# Shaping an antibody against ribosomal protein uL22

The target is uL22, a protein of the large subunit of the bacterial ribosome. The site is a helical surface and an adjoining loop, where small nonpolar residues lie among long, charged side chains.

Target sequence: MHAEARLRFYKGSAQKVRLVADTVRGHGIPRALSVLKLTHRRCAHDLEKLVRSAVANLEQKSPGIDAGKLVLKSIWVDQGPSLKRFRAASMGRVFPRLHKYCHVTVQVAEREE

Starting antibody, heavy and light variable domains: VH: QVQLVESGGGVVQPGRSLRLSCAASGFFFSFYYMHWVRQTTGKGLEWVAIISYDGNRKYYADSVKGRLTISRDNSKNTLYLQMNSLRVEDTALYYCARPLFGSPGYGRALYIWGQGTMVTVSS VL: DIQMTQSPSTLSASVGDRVTITCRASQSISDYLAWYQQKPGKAPNLLIYKASSLMSGVPSRFSGSGSGTEFTLTISSLQPDDFATYYCQQDYDGFTFGQGTRVEIK

This is the structural model for those sequences.
Amino acid sequence: MHAEARLRFYKGSAQKVRLVADTVRGHGIPRALSVLKLTHRRCAHDLEKLVRSAVANLEQKSPGIDAGKLVLKSIWVDQGPSLKRFRAASMGRVFPRLHKYCHVTVQVAEREE
Amino acid sequence: QVQLVESGGGVVQPGRSLRLSCAASGFFFSFYYMHWVRQTTGKGLEWVAIISYDGNRKYYADSVKGRLTISRDNSKNTLYLQMNSLRVEDTALYYCARPLFGSPGYGRALYIWGQGTMVTVSS
Amino acid sequence: DIQMTQSPSTLSASVGDRVTITCRASQSISDYLAWYQQKPGKAPNLLIYKASSLMSGVPSRFSGSGSGTEFTLTISSLQPDDFATYYCQQDYDGFTFGQGTRVEIK
Repeated sequence: MHAEARLRFYKGSAQKVRLVADTVRGHGIPRALSVLKLTHRRCAHDLEKLVRSAVANLEQKSPGIDAGKLVLKSIWVDQGPSLKRFRAASMGRVFPRLHKYCHVTVQVAEREE
Repeated sequence: QVQLVESGGGVVQPGRSLRLSCAASGFFFSFYYMHWVRQTTGKGLEWVAIISYDGNRKYYADSVKGRLTISRDNSKNTLYLQMNSLRVEDTALYYCARPLFGSPGYGRALYIWGQGTMVTVSS
Repeated sequence: DIQMTQSPSTLSASVGDRVTITCRASQSISDYLAWYQQKPGKAPNLLIYKASSLMSGVPSRFSGSGSGTEFTLTISSLQPDDFATYYCQQDYDGFTFGQGTRVEIK
């Protein structure tokens, strides 16, 4: 039994989000949520919400399941669009800025014994 | 095994205070919102309070606002109800309860209940 | 507050009877309704959530129906284990229980 949740068009670079995702991939859900809560990065909070959504989706499929026995089976980050933006700089120079987006998918499943 | 065990009930005079505890075991306590519900012969089941999984959001029935305070300690897997300025109408069997779902968007039906702890407020 | 009114308050029935308990809400609650069974000295036991979804382990003779303001719990063929008090509960806006229906041996 498994379920997934997706966060599309997240404002953040795929590389930065992958660094946090890697710290929790494959762990039990209680440990994964604890790690994300203690991680001092903005995307960790958003990934925590995403993991909770995936667990909620599995609970909908199987009411009464023990969330404490679930694992974060997969978490992956796909690169999304990058949008160029410009801001005025001192002395009339223009500096390009990239606004990066990515897509994050989480899958949760029952622990195999 | 999944279990909720209430304690701290007793007989007290009106105007006094009491603190109820609910020890949780056998499930991922900090994933769930938690509830207090009370029961009397005359009024049946009455919802009292709810607290979010992280303890940051708390909601109360109008009959207890300002007098009862819900809290939790996730490191101890324990839910609390601080009861101040108790009235005779607060006399009831107090249950703690865990909802069926971790997300309230799927409804908030109460799946796991404790055995209850009796609070009697009388002169 | 959303008022939940159950009928009847007490119902006498024999084993094998079809039993129907009604719960009315004072305003629409969509399908955010649960049914509980409670036996003396025990905590309530969740039977049905979201008006019609049966909890695992609950016998198939139990069923729930309704939406909006009127809801029904049905026991198709009453068994000795079914003599208990039944409560409905809404969670659409706040949390409100019905007053209960006691099902007794006739």

Nothing here has been tested in an assay: the structures and all effects on binding are computed. Numbering runs sequentially along each chain, without an antibody scheme. Antibody residues are marked heavy or light, and the rest belong to the target. Each candidate is built from and compared with the working design, the best so far.

## Heavy F101I and light Y49F

What happens when a ring in CDR-H3 becomes a branched side chain and a light framework tyrosine loses its hydroxyl? The pair is predicted to be helpful. Heavy Phe101 lies against target Glu59 and Pro63, whereas isoleucine meets Ala56 and Glu59 and hydrogen-bonds to Glu59 through its backbone. Light Phe49 keeps the contact with Pro63. Both mutations enter the working design, though this comparison cannot divide the credit.

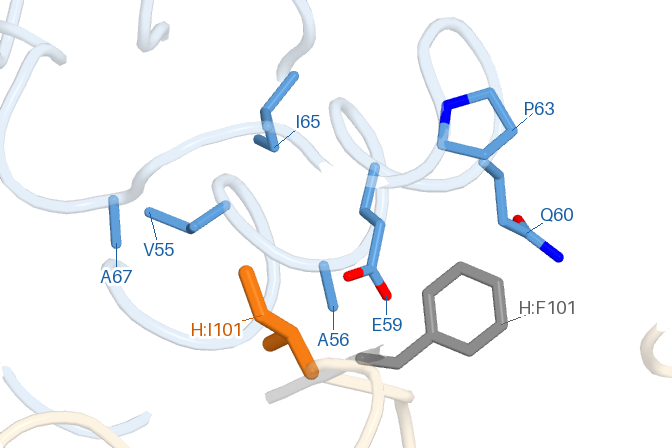
Heavy F101I near Ala56, Glu59 and Pro63, with the old side chain gray, the new orange and target residues blue. Throughout, dashed lines are the polar contacts of just the one model drawn; the text goes by what most predictions agree on, which may be fewer bonds.

## Heavy I101F

What if phenylalanine alone returns? The calculation disfavors it. The ring reaches Gln60 and Pro63 but gives up Ala56 and the backbone bond to Glu59. Isoleucine stays, its compact shape apparently a closer fit to the helix.

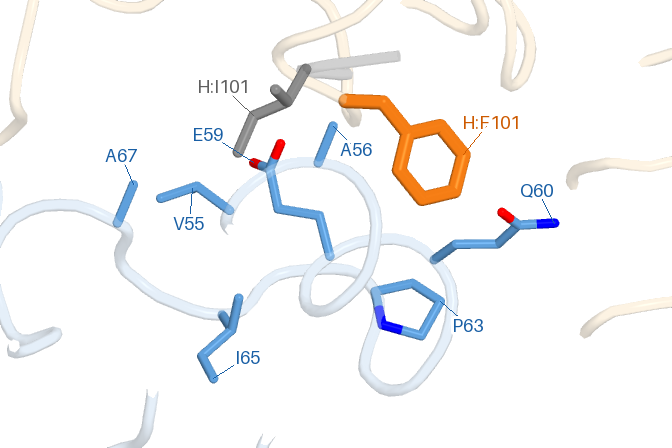
Heavy I101F beside target Ala56, Glu59, Gln60 and Pro63.

## Light F49Y and M55L

How does restoring the framework tyrosine fare alongside leucine in CDR-L2? This is expected to reduce affinity. Light Phe49 and Met55 both rest on target Pro63, which their replacements only graze, and light Ser56 loses its hydrogen bond to that proline's backbone. A looser hold on the loop is a plausible cause.

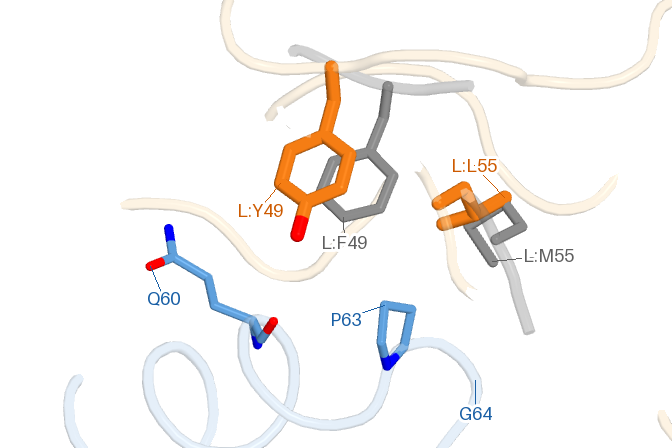
Light F49Y and M55L with target Gln60, Pro63 and Gly64.

## Heavy I101F and S103Y, light F49Y

Suppose both original residues return, with an extra tyrosine in CDR-H3? The combination is strongly disfavored by the calculation. Heavy Phe101 again forfeits Ala56 and the backbone bond to Glu59. Heavy Tyr103, for all its bulk, only skims the helix as serine does, while light Tyr49 retains Pro63.

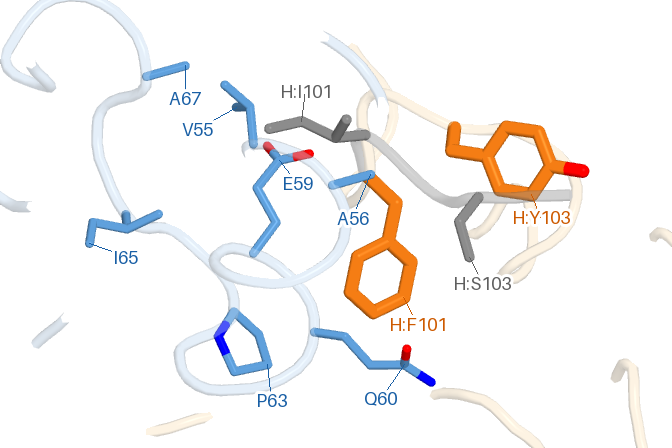
Heavy I101F and S103Y near target Ala56, Glu59 and Pro63.

## Heavy Y53D and light F49M

What do an acid in CDR-H2 and a methionine in the light framework bring? Together they are predicted to be very harmful. Heavy Asp53 replaces tyrosine's packing against Arg52 with a salt bridge, but also approaches Glu48, which may repel it. Light Met49 lets go of Pro63, so either mutation could be responsible.

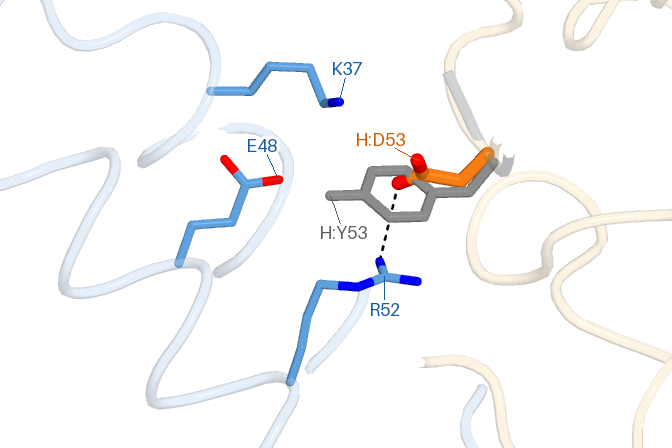
Heavy Y53D among target Lys37, Glu48 and Arg52.

## Heavy I101D

How does aspartate compare with the CDR-H3 isoleucine? It is expected to reduce affinity sharply. No reliable bound arrangement emerges, so its contacts are unknown. Since isoleucine lies against Ala56 and Glu59, the likely trouble is lost nonpolar contact and one negative charge beside another.

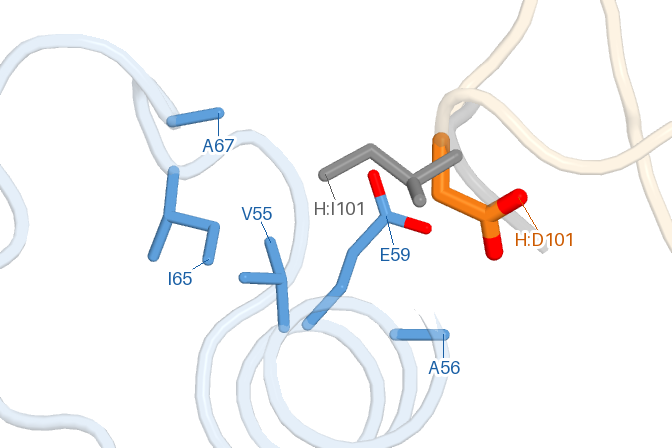
Heavy I101D, overlaid on the earlier design's pose, near target Ala56 and Glu59.

## Heavy Y32F

What difference does removing one hydroxyl from CDR-H1 make? The mutation is predicted to be very harmful, and the antibody's placement becomes uncertain. Heavy Tyr32 hydrogen-bonds to the backbone of target Ala67. Phenylalanine's side chain cannot, which suggests that this polar link anchors the loop.

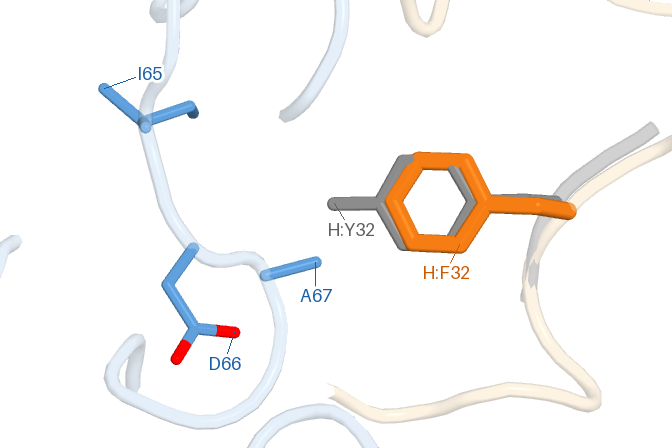
Heavy Y32F beside target Ile65, Asp66 and Ala67.

## Heavy Y111E

And glutamate in place of a tyrosine late in CDR-H3? The calculation strongly disfavors it and yields no trustworthy complex. Heavy Tyr111 covers target Gly64. Glycine leaves its backbone exposed, a surface that probably suits a flat ring better than a charge.

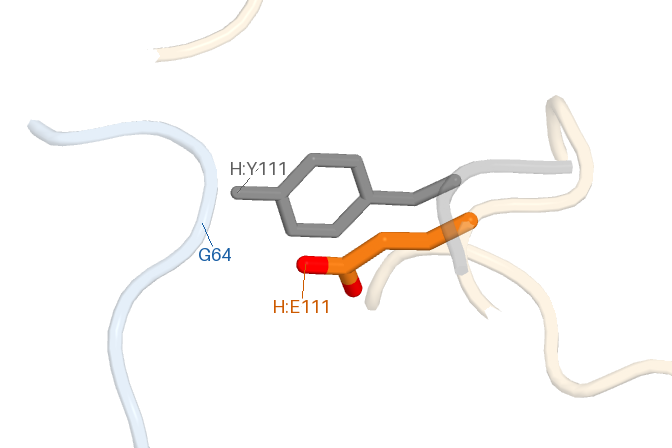
Heavy Y111E next to target Gly64.

## Heavy F28I, L100F and I101P

What follows from reshaping three nonpolar residues across CDR-H1 and CDR-H3? A large drop in affinity is expected. In the working design, heavy Phe28 meets Pro30 and Gly68, while the other two share Glu59. Proline also removes a backbone hydrogen-bond donor, but the new complex is too uncertain to assign blame.

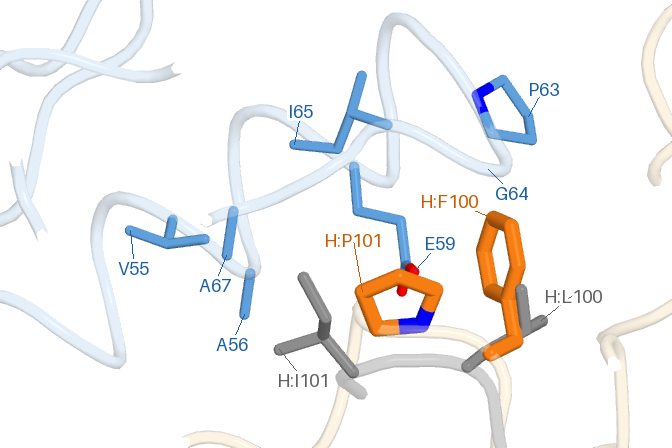
Heavy I101P and L100F, overlaid on the earlier design's pose, near target Ala56, Glu59 and Pro63.

## Heavy P99T

What if a CDR-H3 proline becomes threonine? This is expected to enhance affinity, and it joins the working design. Neither residue steadily touches the target, so the effect is presumably indirect, perhaps through a less constrained loop. Heavy Phe28 gains a backbone hydrogen bond to Asp66, heavy Tyr32 bonds to Glu59, and heavy Leu100 shifts from Glu59 to Pro63. Heavy Ile101 loses its backbone bond to Glu59, which therefore seems dispensable.

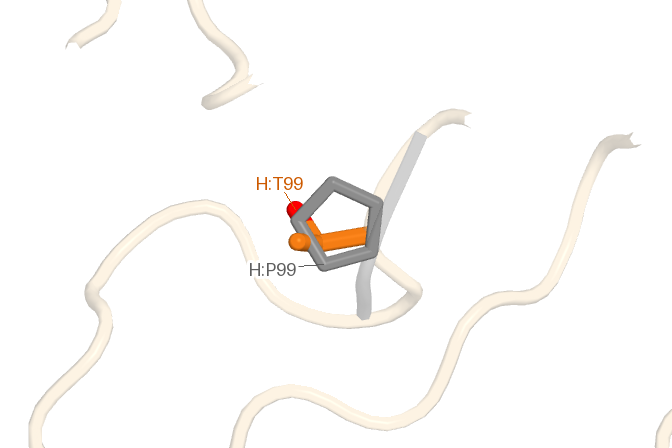
Heavy P99T, with no target residue near enough to draw.

## Heavy F28L, Y53R and I101L

How do leucines in CDR-H1 and CDR-H3 combine with arginine in CDR-H2? They are predicted to be very harmful, leaving the binding geometry unresolved. The mutations remove the rings lying on Pro30 and Arg52 and alter the branching beside Ala56. Arginine might also repel target Arg52, though no cause is isolated.

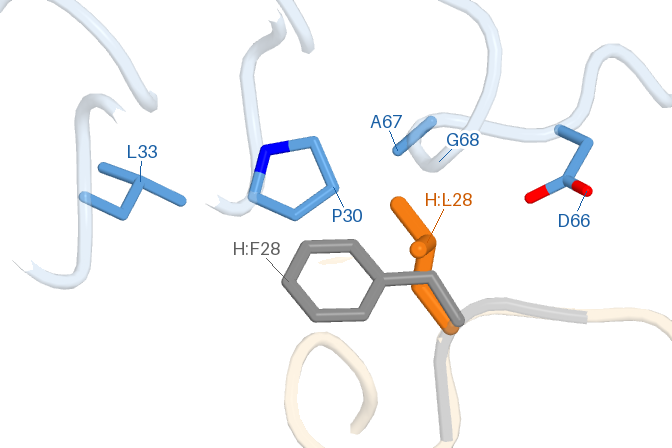
Heavy F28L, overlaid on the earlier design's pose, near target Pro30, Ala67 and Gly68.

## Heavy S103Q

Does a longer polar side chain in CDR-H3 matter? It is predicted to be harmless, with no clear gain. Glutamine settles against Arg52 and Ala56, which serine only brushes, but heavy Phe31 loses its backbone bond to Arg52. The effects may cancel, and the working design keeps serine.

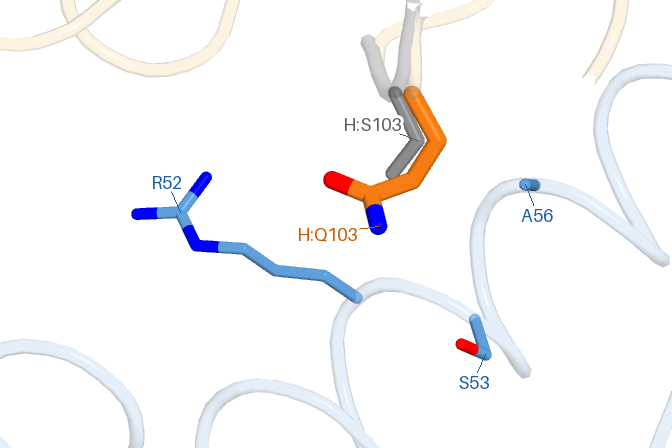
Heavy S103Q beside target Arg52, Ser53 and Ala56.

## Heavy I101S

What about a small polar residue for the CDR-H3 isoleucine? Serine is heavily disfavored by the calculation. It hydrogen-bonds to Glu59 but surrenders packing against Ala56, Glu59 and Gln60, and heavy Phe28 and Tyr32 each lose a hydrogen bond. The new bond seems poor compensation for a snug fit.

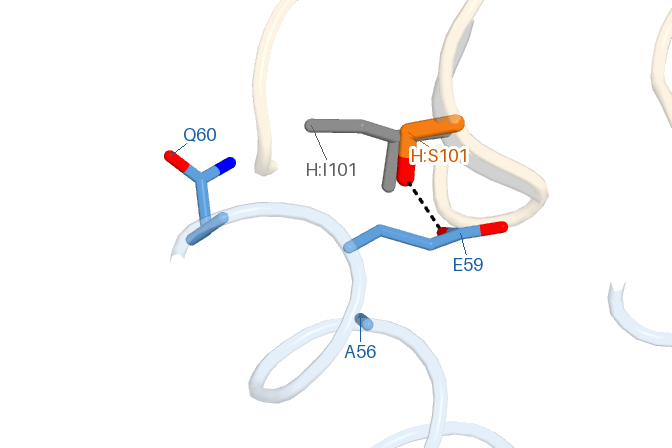
Heavy I101S with target Ala56, Glu59 and Gln60.

## Heavy F31L

How does leucine serve in place of this CDR-H1 phenylalanine? It is expected to reduce affinity greatly, and the complex cannot be modelled with confidence. Heavy Phe31 spans target Leu33, Arg52, Val55 and Ala67. Leucine is also hydrophobic, but probably lacks the breadth to bridge them.

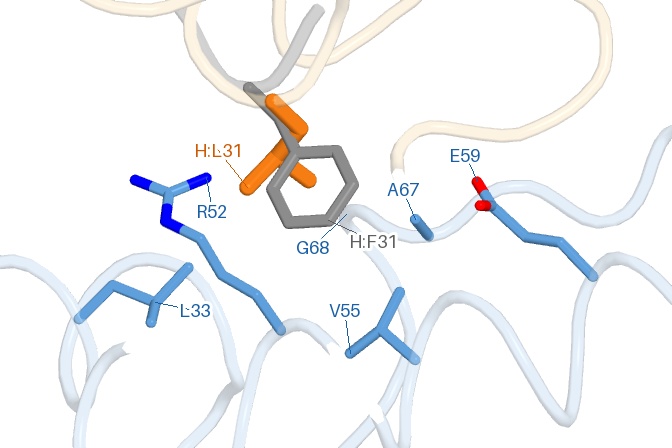
Heavy F31L among target Leu33, Arg52, Val55 and Ala67.

## Heavy I101F and S103N

With threonine now in CDR-H3, how do phenylalanine and asparagine fare in that loop? The calculation strongly disfavors the pair. Heavy Phe101 trades Ala56 and Gln60 for Pro63, and heavy Asn103, like serine, hardly reaches the target. Light Met55 and Ser56 also lose their hold on Pro63, which may add to the cost.

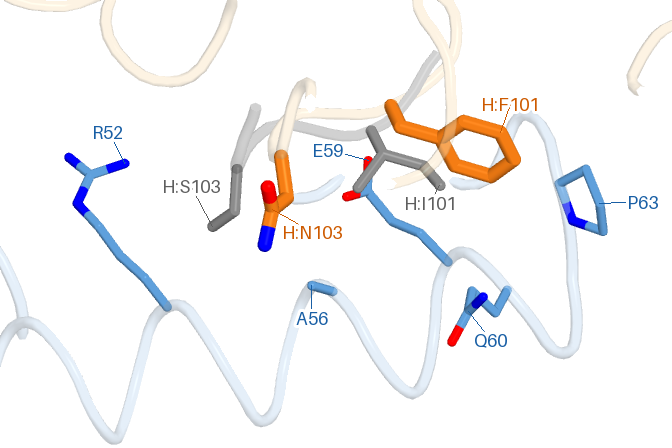
Heavy I101F and S103N near target Ala56, Glu59, Gln60 and Pro63.

## Heavy F28M and F31L

What if two CDR-H1 rings give way to methionine and leucine? This candidate is predicted to be very harmful, with no dependable pose. The rings cover the patch around Pro30, Leu33 and Ala67. Because F31L alone is so costly in the calculation, we learn little about methionine.

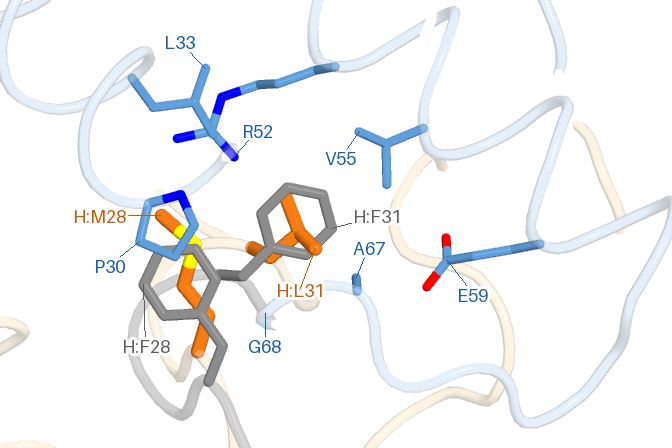
Heavy F31L and F28M near target Pro30, Leu33, Val55 and Ala67.

## Heavy G26L, S103Q and Y111F

What comes of leucine in CDR-H1 with glutamine and phenylalanine in CDR-H3? The calculation favors the trio, and all are kept. Heavy Leu26, like glycine, only grazes Asp66, and heavy Phe111 covers Gly64 as tyrosine does. Heavy Gln103 again gains Arg52 and Ala56 while heavy Phe31 loses its backbone bond. Since S103Q alone makes little difference, the contacts do not explain the gain.

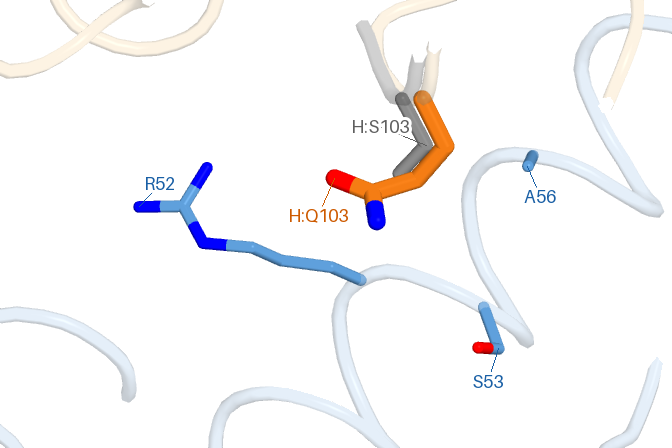
Heavy S103Q with target Arg52, Ser53 and Ala56.

## The resulting design

This last candidate is the best overall, with a confidently modelled interface, and the calculation favors it far above the start. It carries heavy G26L, P99T, F101I, S103Q and Y111F, plus light Y49F.

Final sequence: VH: QVQLVESGGGVVQPGRSLRLSCAASLFFFSFYYMHWVRQTTGKGLEWVAIISYDGNRKYYADSVKGRLTISRDNSKNTLYLQMNSLRVEDTALYYCARTLIGQPGYGRALFIWGQGTMVTVSS VL: DIQMTQSPSTLSASVGDRVTITCRASQSISDYLAWYQQKPGKAPNLLIFKASSLMSGVPSRFSGSGSGTEFTLTISSLQPDDFATYYCQQDYDGFTFGQGTRVEIK

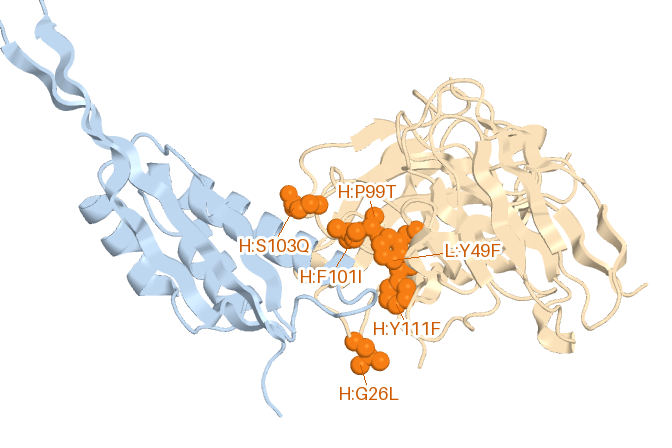
The whole final complex, with the target pale blue, the antibody pale orange and side chains that differ from the start as orange spheres.

## What does uL22 want from a binder?

The predictions favor broad nonpolar contact secured by hydrogen bonds. Single mutations give the clearest evidence: phenylalanine at heavy 31 for the Leu33 and Val55 patch, tyrosine at heavy 32 to bond with Glu59 and the Ala67 backbone, and isoleucine at heavy 101 against Ala56, Glu59 and Gln60. They also favor threonine over proline at heavy 99, and a ring over an acid at heavy 111, facing Gly64.

Less certainly, since these positions change only in combinations, the predictions favor phenylalanine at heavy 28 on Pro30, tyrosine at heavy 53 on Arg52, and light Phe49 and Met55 around Pro63. Glutamine is tolerated at heavy 103. The calculations argue against placing acids near Glu59 or Glu48, shrinking the CDR-H1 rings, or giving up close packing for a lone polar contact.